Side chains at the interface of a nanobody and a bacterial lipocalin

The surface this nanobody covers, on a bacterial lipocalin family protein, is made of beta strands and the loops between them, with many acidic side chains lying among aromatic and aliphatic ones. Every structure and binding outcome here is a computational prediction, and none comes from an assay.

Target sequence: MFAVVSFSACSDDDDKDASIVGTWRHTREVGYEIYNGDKHEFDSTCSEANHGLIFNEDGTGKDTFDGGADNFTYTVNGKTLKIKYDGDDGWAEITINELTNSSLVLYEHGEQEETTNYYTRK

Starting nanobody sequence: QLQLVESGGGLVQAGGSLRLSCTASGSSPRMGWFRQGPGKEREFVAVIKVLSDETYYVDSVKGRFTISRDNAKNTLYLQMNSLKSEDTAVYYCAASRMLKPEEAYWGKGTRVTVSS

In silico complex, binder last:
């Protein structure tokens, strides 16, 4: 008589459960901006290691850049990331287009701009 | 908190040049210059994309104004050549945050007066 032992599947699926928590390097910025009614498209690659995002487990984070960082608080609900920078009155709502163990893709859109930002995990 | 302080404004003869500076406490994905002339609304002048150094200008200043940045000093510049009386305005440095780009942060402005 055997007891049936539960076992785990092999997990190529770790990317499906990836956490936003950690440190992310900004690699690419794609979108458009409107100035004086004129649309200006961009697709720019960033190789600087100092531009990025840090998400802490406690709901705090940092937007890092040369010469400093801006602190924020955040929440994640499904594919929606909400961020409030310290000192601001309101929250930014950002769509998580991709989150894996190595890749984070963030999309945001307003009346005068649309931007997709690409990050890799450090 | 991102802070922006402009300098370099003044009185200049038509045809002359000025260089405006904006010292920033950090960087952002977009930094630029806007201006507000007498009796007019604030208007876009120039922007630089910090990650790529790509630049955009309003047509009326293209070829005369050059926006640039010194990353080591966190300083944005506007080199204004061949100034015209129409360029008379208060010039404002502006920036936005990476993840909240619709909300601009503004300096207090620096006044440029171009006399004929």
């Amino acid at each position: 008589m055997f007891a049936v032992v539960s076992f785990s599947a092999c997990s190529d699926d770790d990317d499906k459960d990836a956490s936003i928590v950690g440190t992310w390097r900004h690699t690419r910025e794609v979108g458009y901006e409107i100035y004086n009614g004129d649309k200006h498209e961009f697709d720019s690659t960033c190789s600087e290691a100092n531009h990025g995002l840090i998400f802490n487990e406690d709901g705090t984070g940092k937007d890092t850049f040369d010469g400093g960082a801006d602190n924020f608080t955040y929440t994640v609900n499904g594919k929606t990331l909400k961020i409030k920078y310290d000192g601001d009155d309101g929250w930014a709502e950002i769509t998580i287009n991709e989150l894996t163990n190595s890749s984070l893709v963030l999309y945001e859109h307003g009346e005068q701009e649309e931007t997709t930002n690409y990050y890799t995990r450090k | 908190q991102l802070q922006l302080v402009e300098s370099g404004g003044g009185l200049v003869q038509a045809g002359g040049s000025l260089r405006l500076s904006c010292t920033a406490s950090g960087s952002s994905p977009r930094m630029g210059w806007f201006r507000q002339g007498p009796g007019k609304e604030r208007e876009f002048v120039a922007v630089i994309k910090v990650l790529s150094d790509e630049t955009y200008y309003v047509d009326s200043v293209k070829g005369r104004f050059t926006i640039s940045r010194d990353n080591a000093k966190n300083t944005l510049y506007l080199q204004m050549n061949s100034l015209k009386s129409e360029d008379t305005a208060v010039y404002y440095c502006a920036a936005s945050r990476m993840l909240k780009p619709e909300e601009a942060y503004w300096g207090k402005g620096t006044r440029v007066t171009v006399s004929s």

Residues are numbered sequentially along each chain, without an antibody scheme. The binder meets the target mainly through Arg30, the stretch from Phe44 to Tyr56, and its third binding loop, which includes Arg97 to Tyr105. Each variant makes substitutions in the running best, initially the starting nanobody, and is compared with it.

Lys49 to Leu, Met98 to Ile and Lys100 to Gly together have a negative predicted binding outlook. Leu49 gives up salt bridges to target Glu29 and Glu33, and Gly100 loses one to target Asp88, while Ile98 still rests against target His26. Removing two positive charges from so acidic an interface is a plausible cause.

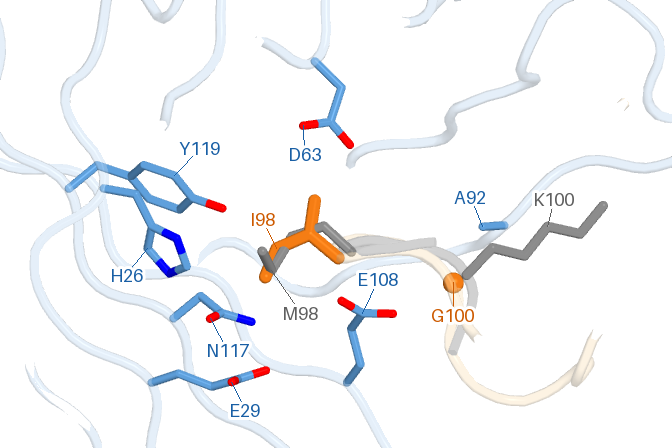
Met98 to Ile and Lys100 to Gly, with old side chains in gray, new ones in orange, and target residues including His26, Glu108 and Asn117 in blue. Each close-up shows one of several predicted models, with close polar atoms joined by dashes; the description keeps to bonds found in a majority of the models.

Changing Lys100 to Val, Pro101 to Leu and Tyr105 to Trp yields a binder predicted to grip the target less firmly than the running best. Leu101 adds a backbone hydrogen bond to target Glu108, but target Asp88 loses both its salt bridge from position 100 and its hydrogen bond from position 105. Those losses may outweigh the gain.

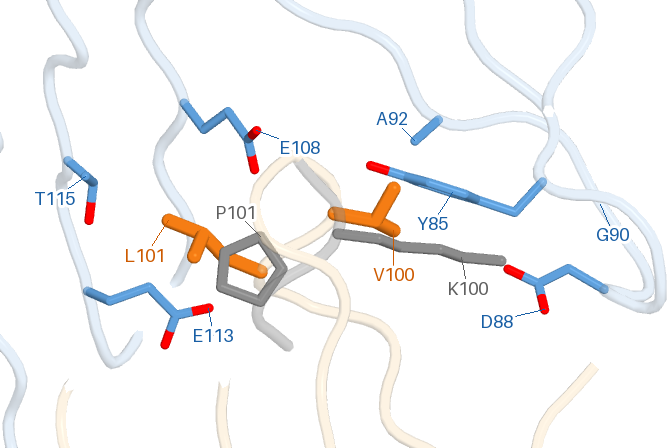
Lys100 to Val and Pro101 to Leu, beside target Tyr85, Asp88 and Glu108.

Carrying Met98 to Leu, Lys100 to Leu and Ala104 to Phe, the binder forms a stronger predicted interaction and becomes the running best. Position 98 trades target His26 for His51, Leu53, Asp63 and Tyr119. Leu100 gains target Ile83 but forfeits the Asp88 salt bridge, and Phe104 finds no lasting partner. Broader packing at 98 may help, though this comparison cannot divide the credit.

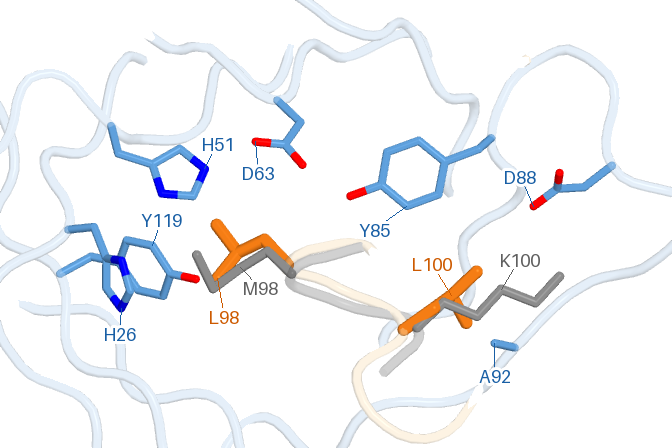
Met98 to Leu and Lys100 to Leu, among target His51, Asp63, Tyr85 and Tyr119.

For Pro101 to Asn, the predicted outlook is negative. Asn101 stays against target Glu113 and forms a hydrogen bond to target Thr115, but no longer lies against target Glu108. A new hydrogen bond must repay the cost of displacing water, and this one perhaps cannot also make up for the lost packing.

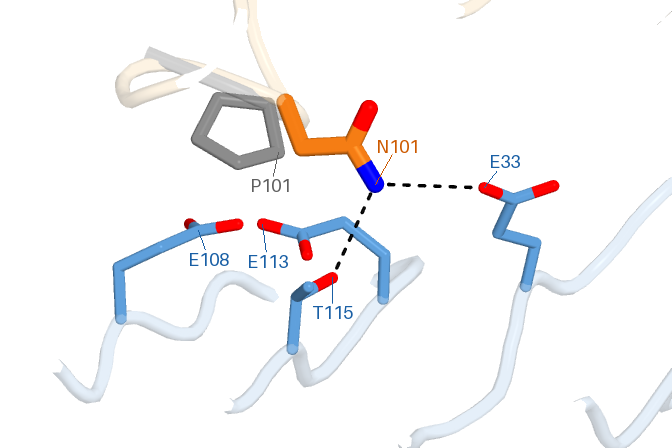
Pro101 to Asn, near target Glu108, Glu113 and Thr115.

Returning Leu100 to Lys yields a binder expected to hold the target more firmly, and it becomes the running best, retaining Leu98 and Phe104. Lysine gives up target Ile83 and Tyr85 but restores the Asp88 salt bridge, while binder Phe104 now meets target Tyr35. Charge pairing appears worth more here than extra nonpolar contact, so the earlier gain probably comes from Leu98, Phe104 or both.

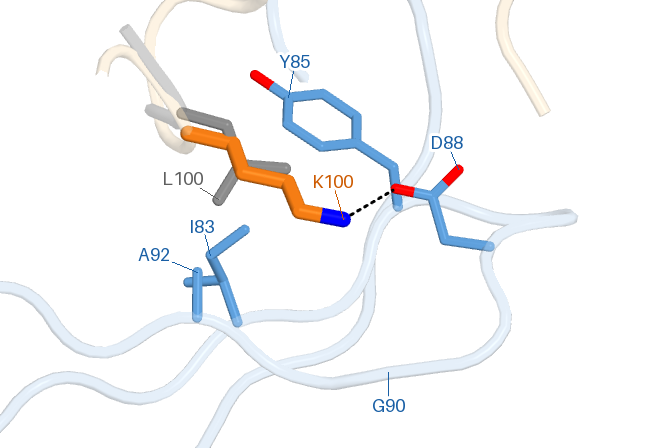
Leu100 to Lys, with target Ile83, Tyr85, Asp88 and Ala92.

With Arg30 to Trp, Leu51 to Tyr and Leu98 to Thr, the modelled interaction is far weaker than that of the running best. Arg30 makes a salt bridge to target Glu33 and a hydrogen bond to target Tyr35, whereas tryptophan only grazes them. New hydrogen bonds from Tyr51 to target His26 and from Thr98 to target Asp63 apparently do not compensate.

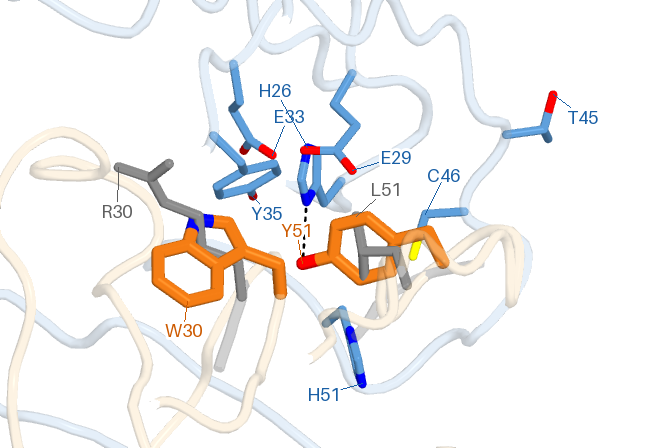
Leu51 to Tyr and Arg30 to Trp, beside target His26, Glu33 and Tyr35.

The computed outlook for Lys49 to Leu, Leu51 to Phe and Leu98 to Gly is negative. Phe51 adds contact with target His26, but Leu49 cannot pair with target Glu29 and Glu33, and Gly98 replaces packing against target Asp63 with a backbone hydrogen bond. Lost charge and a looser loop could both contribute.

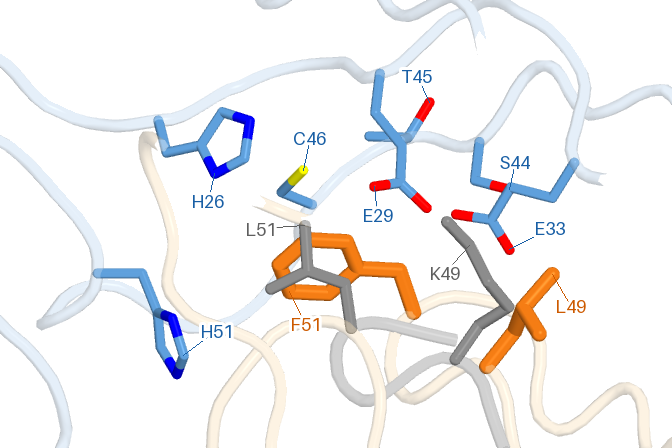
Leu51 to Phe and Lys49 to Leu, near target His26, Glu29 and Glu33.

Leu99 to Val alone gives a looser predicted grip. Leucine sits in a hydrophobic pocket of target Leu53, Phe72, Ile83, Tyr85 and Ile94, with a backbone hydrogen bond to Tyr85. Valine loses that bond and the contacts with Leu53 and Phe72. Both side chains are nonpolar, so the likely problem is reach: valine is one carbon shorter.

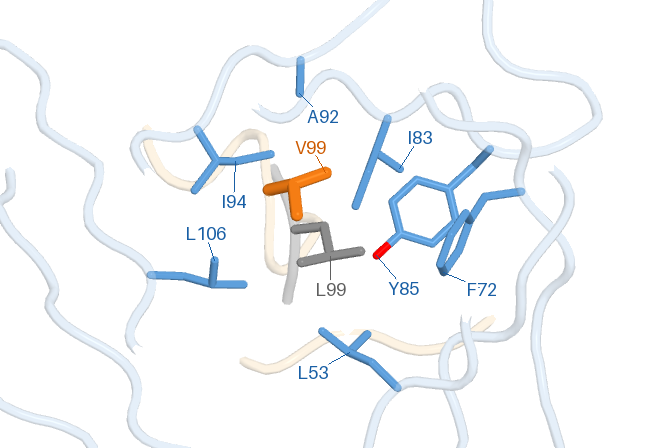
Leu99 to Val, among target Leu53, Phe72, Ile83, Tyr85 and Ile94.

Carrying Pro101 to Tyr, the binder forms a stronger computed interaction and takes over as the running best. Tyrosine keeps proline's contact with target Glu108 and adds a backbone hydrogen bond to it, something proline, lacking an amide hydrogen, cannot donate. It also lies against target Glu113 and hydrogen bonds to target Glu33, suggesting that a long ring with a polar tip suits this acidic patch. Elsewhere, binder Ser27, Pro29 and Val50 gain contacts with target Phe65.

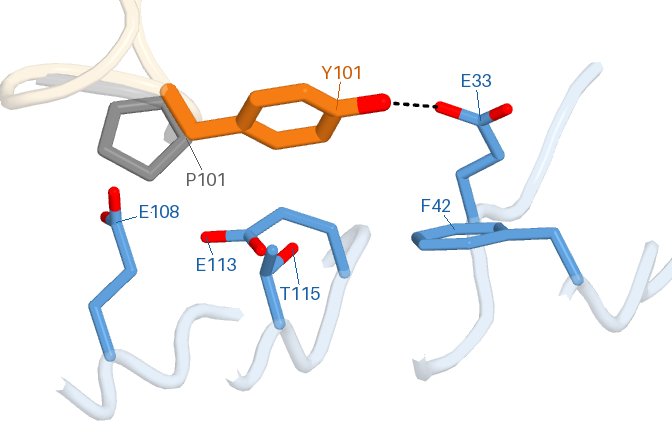
Pro101 to Tyr, with target Glu33, Glu108 and Glu113.

Lys49 to Arg, Leu98 to Pro and Tyr101 to Ala have an unfavorable predicted outlook. Arginine preserves both salt bridges at 49, so suspicion falls on the other substitutions. Pro98 keeps target Asp63 but loses Leu53, Phe65 and Tyr119, and Ala101 only brushes the target, without tyrosine's hydrogen bonds.

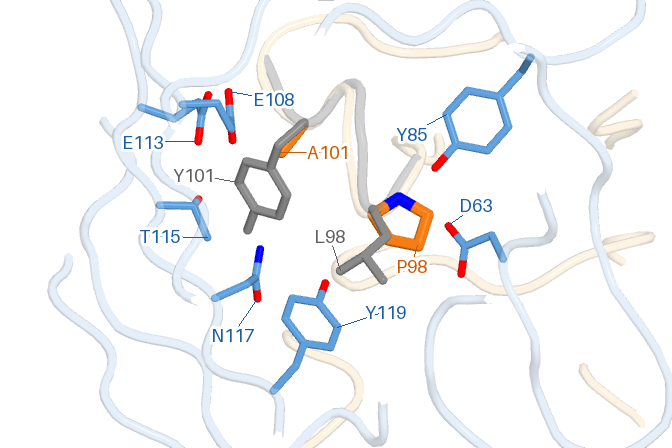
Leu98 to Pro and Tyr101 to Ala, near target Asp63, Glu108, Glu113 and Tyr119.

Changing Lys49 to Ile, Ser96 to Leu and Leu98 to Val yields a binder predicted to grip far less firmly. Ile49 loses the salt bridges to target Glu29 and Glu33, and Val98 makes only glancing contacts where leucine packs steadily. Position 96 has no stable target contact before or after, so the contacts leave its role unexplained.

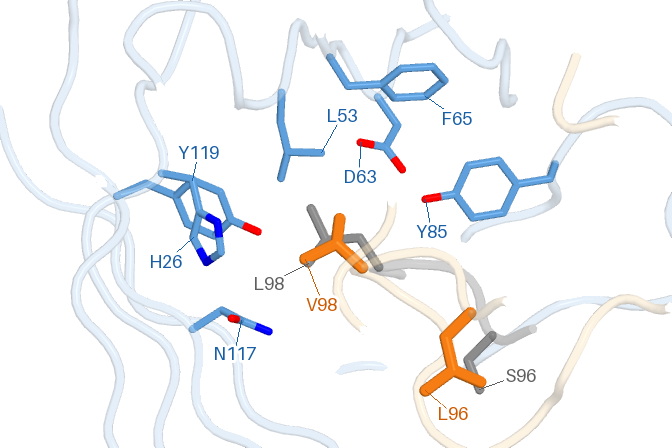
Leu98 to Val and Ser96 to Leu, with target Leu53, Asp63, Phe65 and Tyr119.

With Arg30 to Tyr alone, the modelled interaction is far weaker. The ring rests against target Tyr35, but the hydrogen bond to that residue and the salt bridge to target Glu33 disappear. Binder Ser27 also loses hydrogen bonds to target Phe65 and Asp70. Arginine seems to supply a needed charge and may help position its own loop.

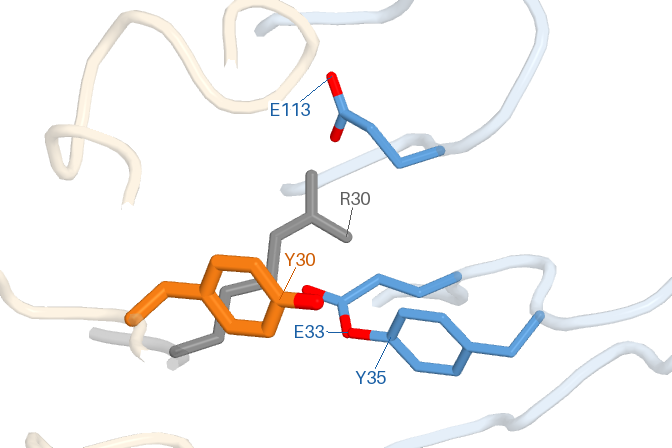
Arg30 to Tyr, beside target Glu33, Tyr35 and Glu113.

For Pro29 to Leu, Val50 to Trp and Arg97 to Trp, the predicted outlook is strongly negative. Leu29 loses touch with target Phe65, and Trp50 exchanges target Asp66 for His51. Trp97 still lies against target Asp70 and Tyr85 but cannot form the Asp70 salt bridge. Bulk appears a poor replacement for charge, although no single substitution can be blamed.

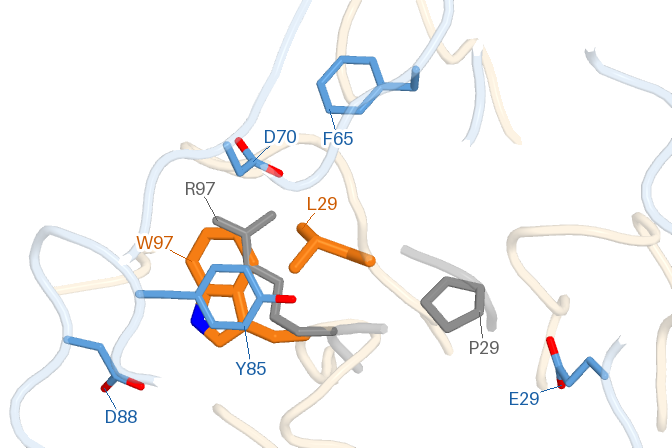
Arg97 to Trp and Pro29 to Leu, near target Phe65, Asp70 and Tyr85.

Arg97 to Val, Leu99 to Thr and Tyr105 to Leu yield a much looser predicted grip. None of the new residues keeps a stable contact. The salt bridge to target Asp70, the filling of the hydrophobic pocket and the hydrogen bond to target Asp88 vanish together, which probably unseats the loop.

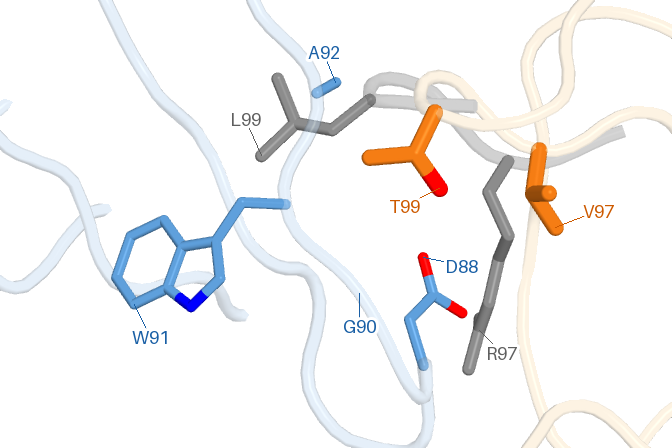
Leu99 to Thr and Arg97 to Val, with the old binder laid onto the new pose and target Asp88, Gly90, Trp91 and Ala92 drawn.

Carrying only Lys49 to Leu, the binder forms a weaker computed interaction than the running best. Leucine retains contact with target Phe42 but loses the salt bridges to target Glu29 and Glu33. This isolates a substitution seen earlier in combinations, and suggests that the charged tip of lysine provides something its nonpolar stem cannot.

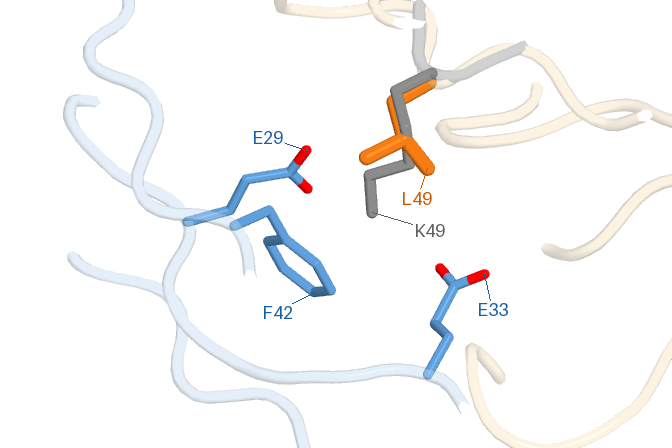
Lys49 to Leu, with target Glu29, Glu33 and Phe42.

The predicted outlook for Arg97 to Asn, Leu98 to Ile and Leu99 to Tyr is strongly negative. Asn97 loses target Asp70, and Ile98 merely skims the surface. Tyr99 keeps only target Ile94 from the original pocket, instead meeting target Leu106 and hydrogen bonding to Asn117 and Tyr119. It may be too large or polar for leucine's place.

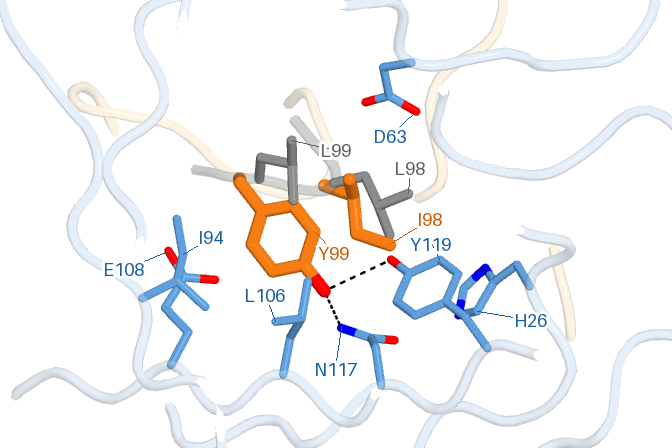
Leu99 to Tyr and Leu98 to Ile, among target Ile94, Leu106, Asn117 and Tyr119.

The best design overall carries Met98 to Leu, Pro101 to Tyr and Ala104 to Phe, with the original Lys100 restored. It is predicted to bind far better than the starting nanobody, and its interface is modelled with confidence.

Final nanobody sequence: QLQLVESGGGLVQAGGSLRLSCTASGSSPRMGWFRQGPGKEREFVAVIKVLSDETYYVDSVKGRFTISRDNAKNTLYLQMNSLKSEDTAVYYCAASRLLKYEEFYWGKGTRVTVSS

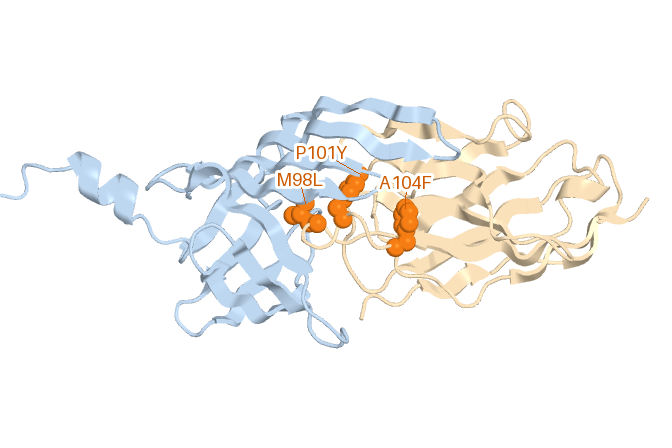
The whole final complex, with the target pale blue, the binder pale orange and the side chains that differ from the start as orange spheres.

Against this target, the predictions favor positive charges arranged around a well fitted hydrophobic anchor. Binder Arg30 pairs with target Glu33, Lys49 with target Glu29 and Glu33, and Lys100 with target Asp88, each supported by a single substitution. Binder Arg97 at target Asp70 and Tyr105 at target Asp88 also look worth keeping, though that evidence comes from combined changes.

The anchor is binder Leu99, whose nonpolar side chain reaches target Leu53 and Phe72. The predictions also favor tyrosine at binder position 101, packing and hydrogen bonding among the target's glutamates, and the pair Leu98 and Phe104, whose separate contributions remain unresolved. They argue against shortening the anchor, against trading salt bridges for nonpolar or aromatic bulk, and against giving up steady packing for an isolated hydrogen bond.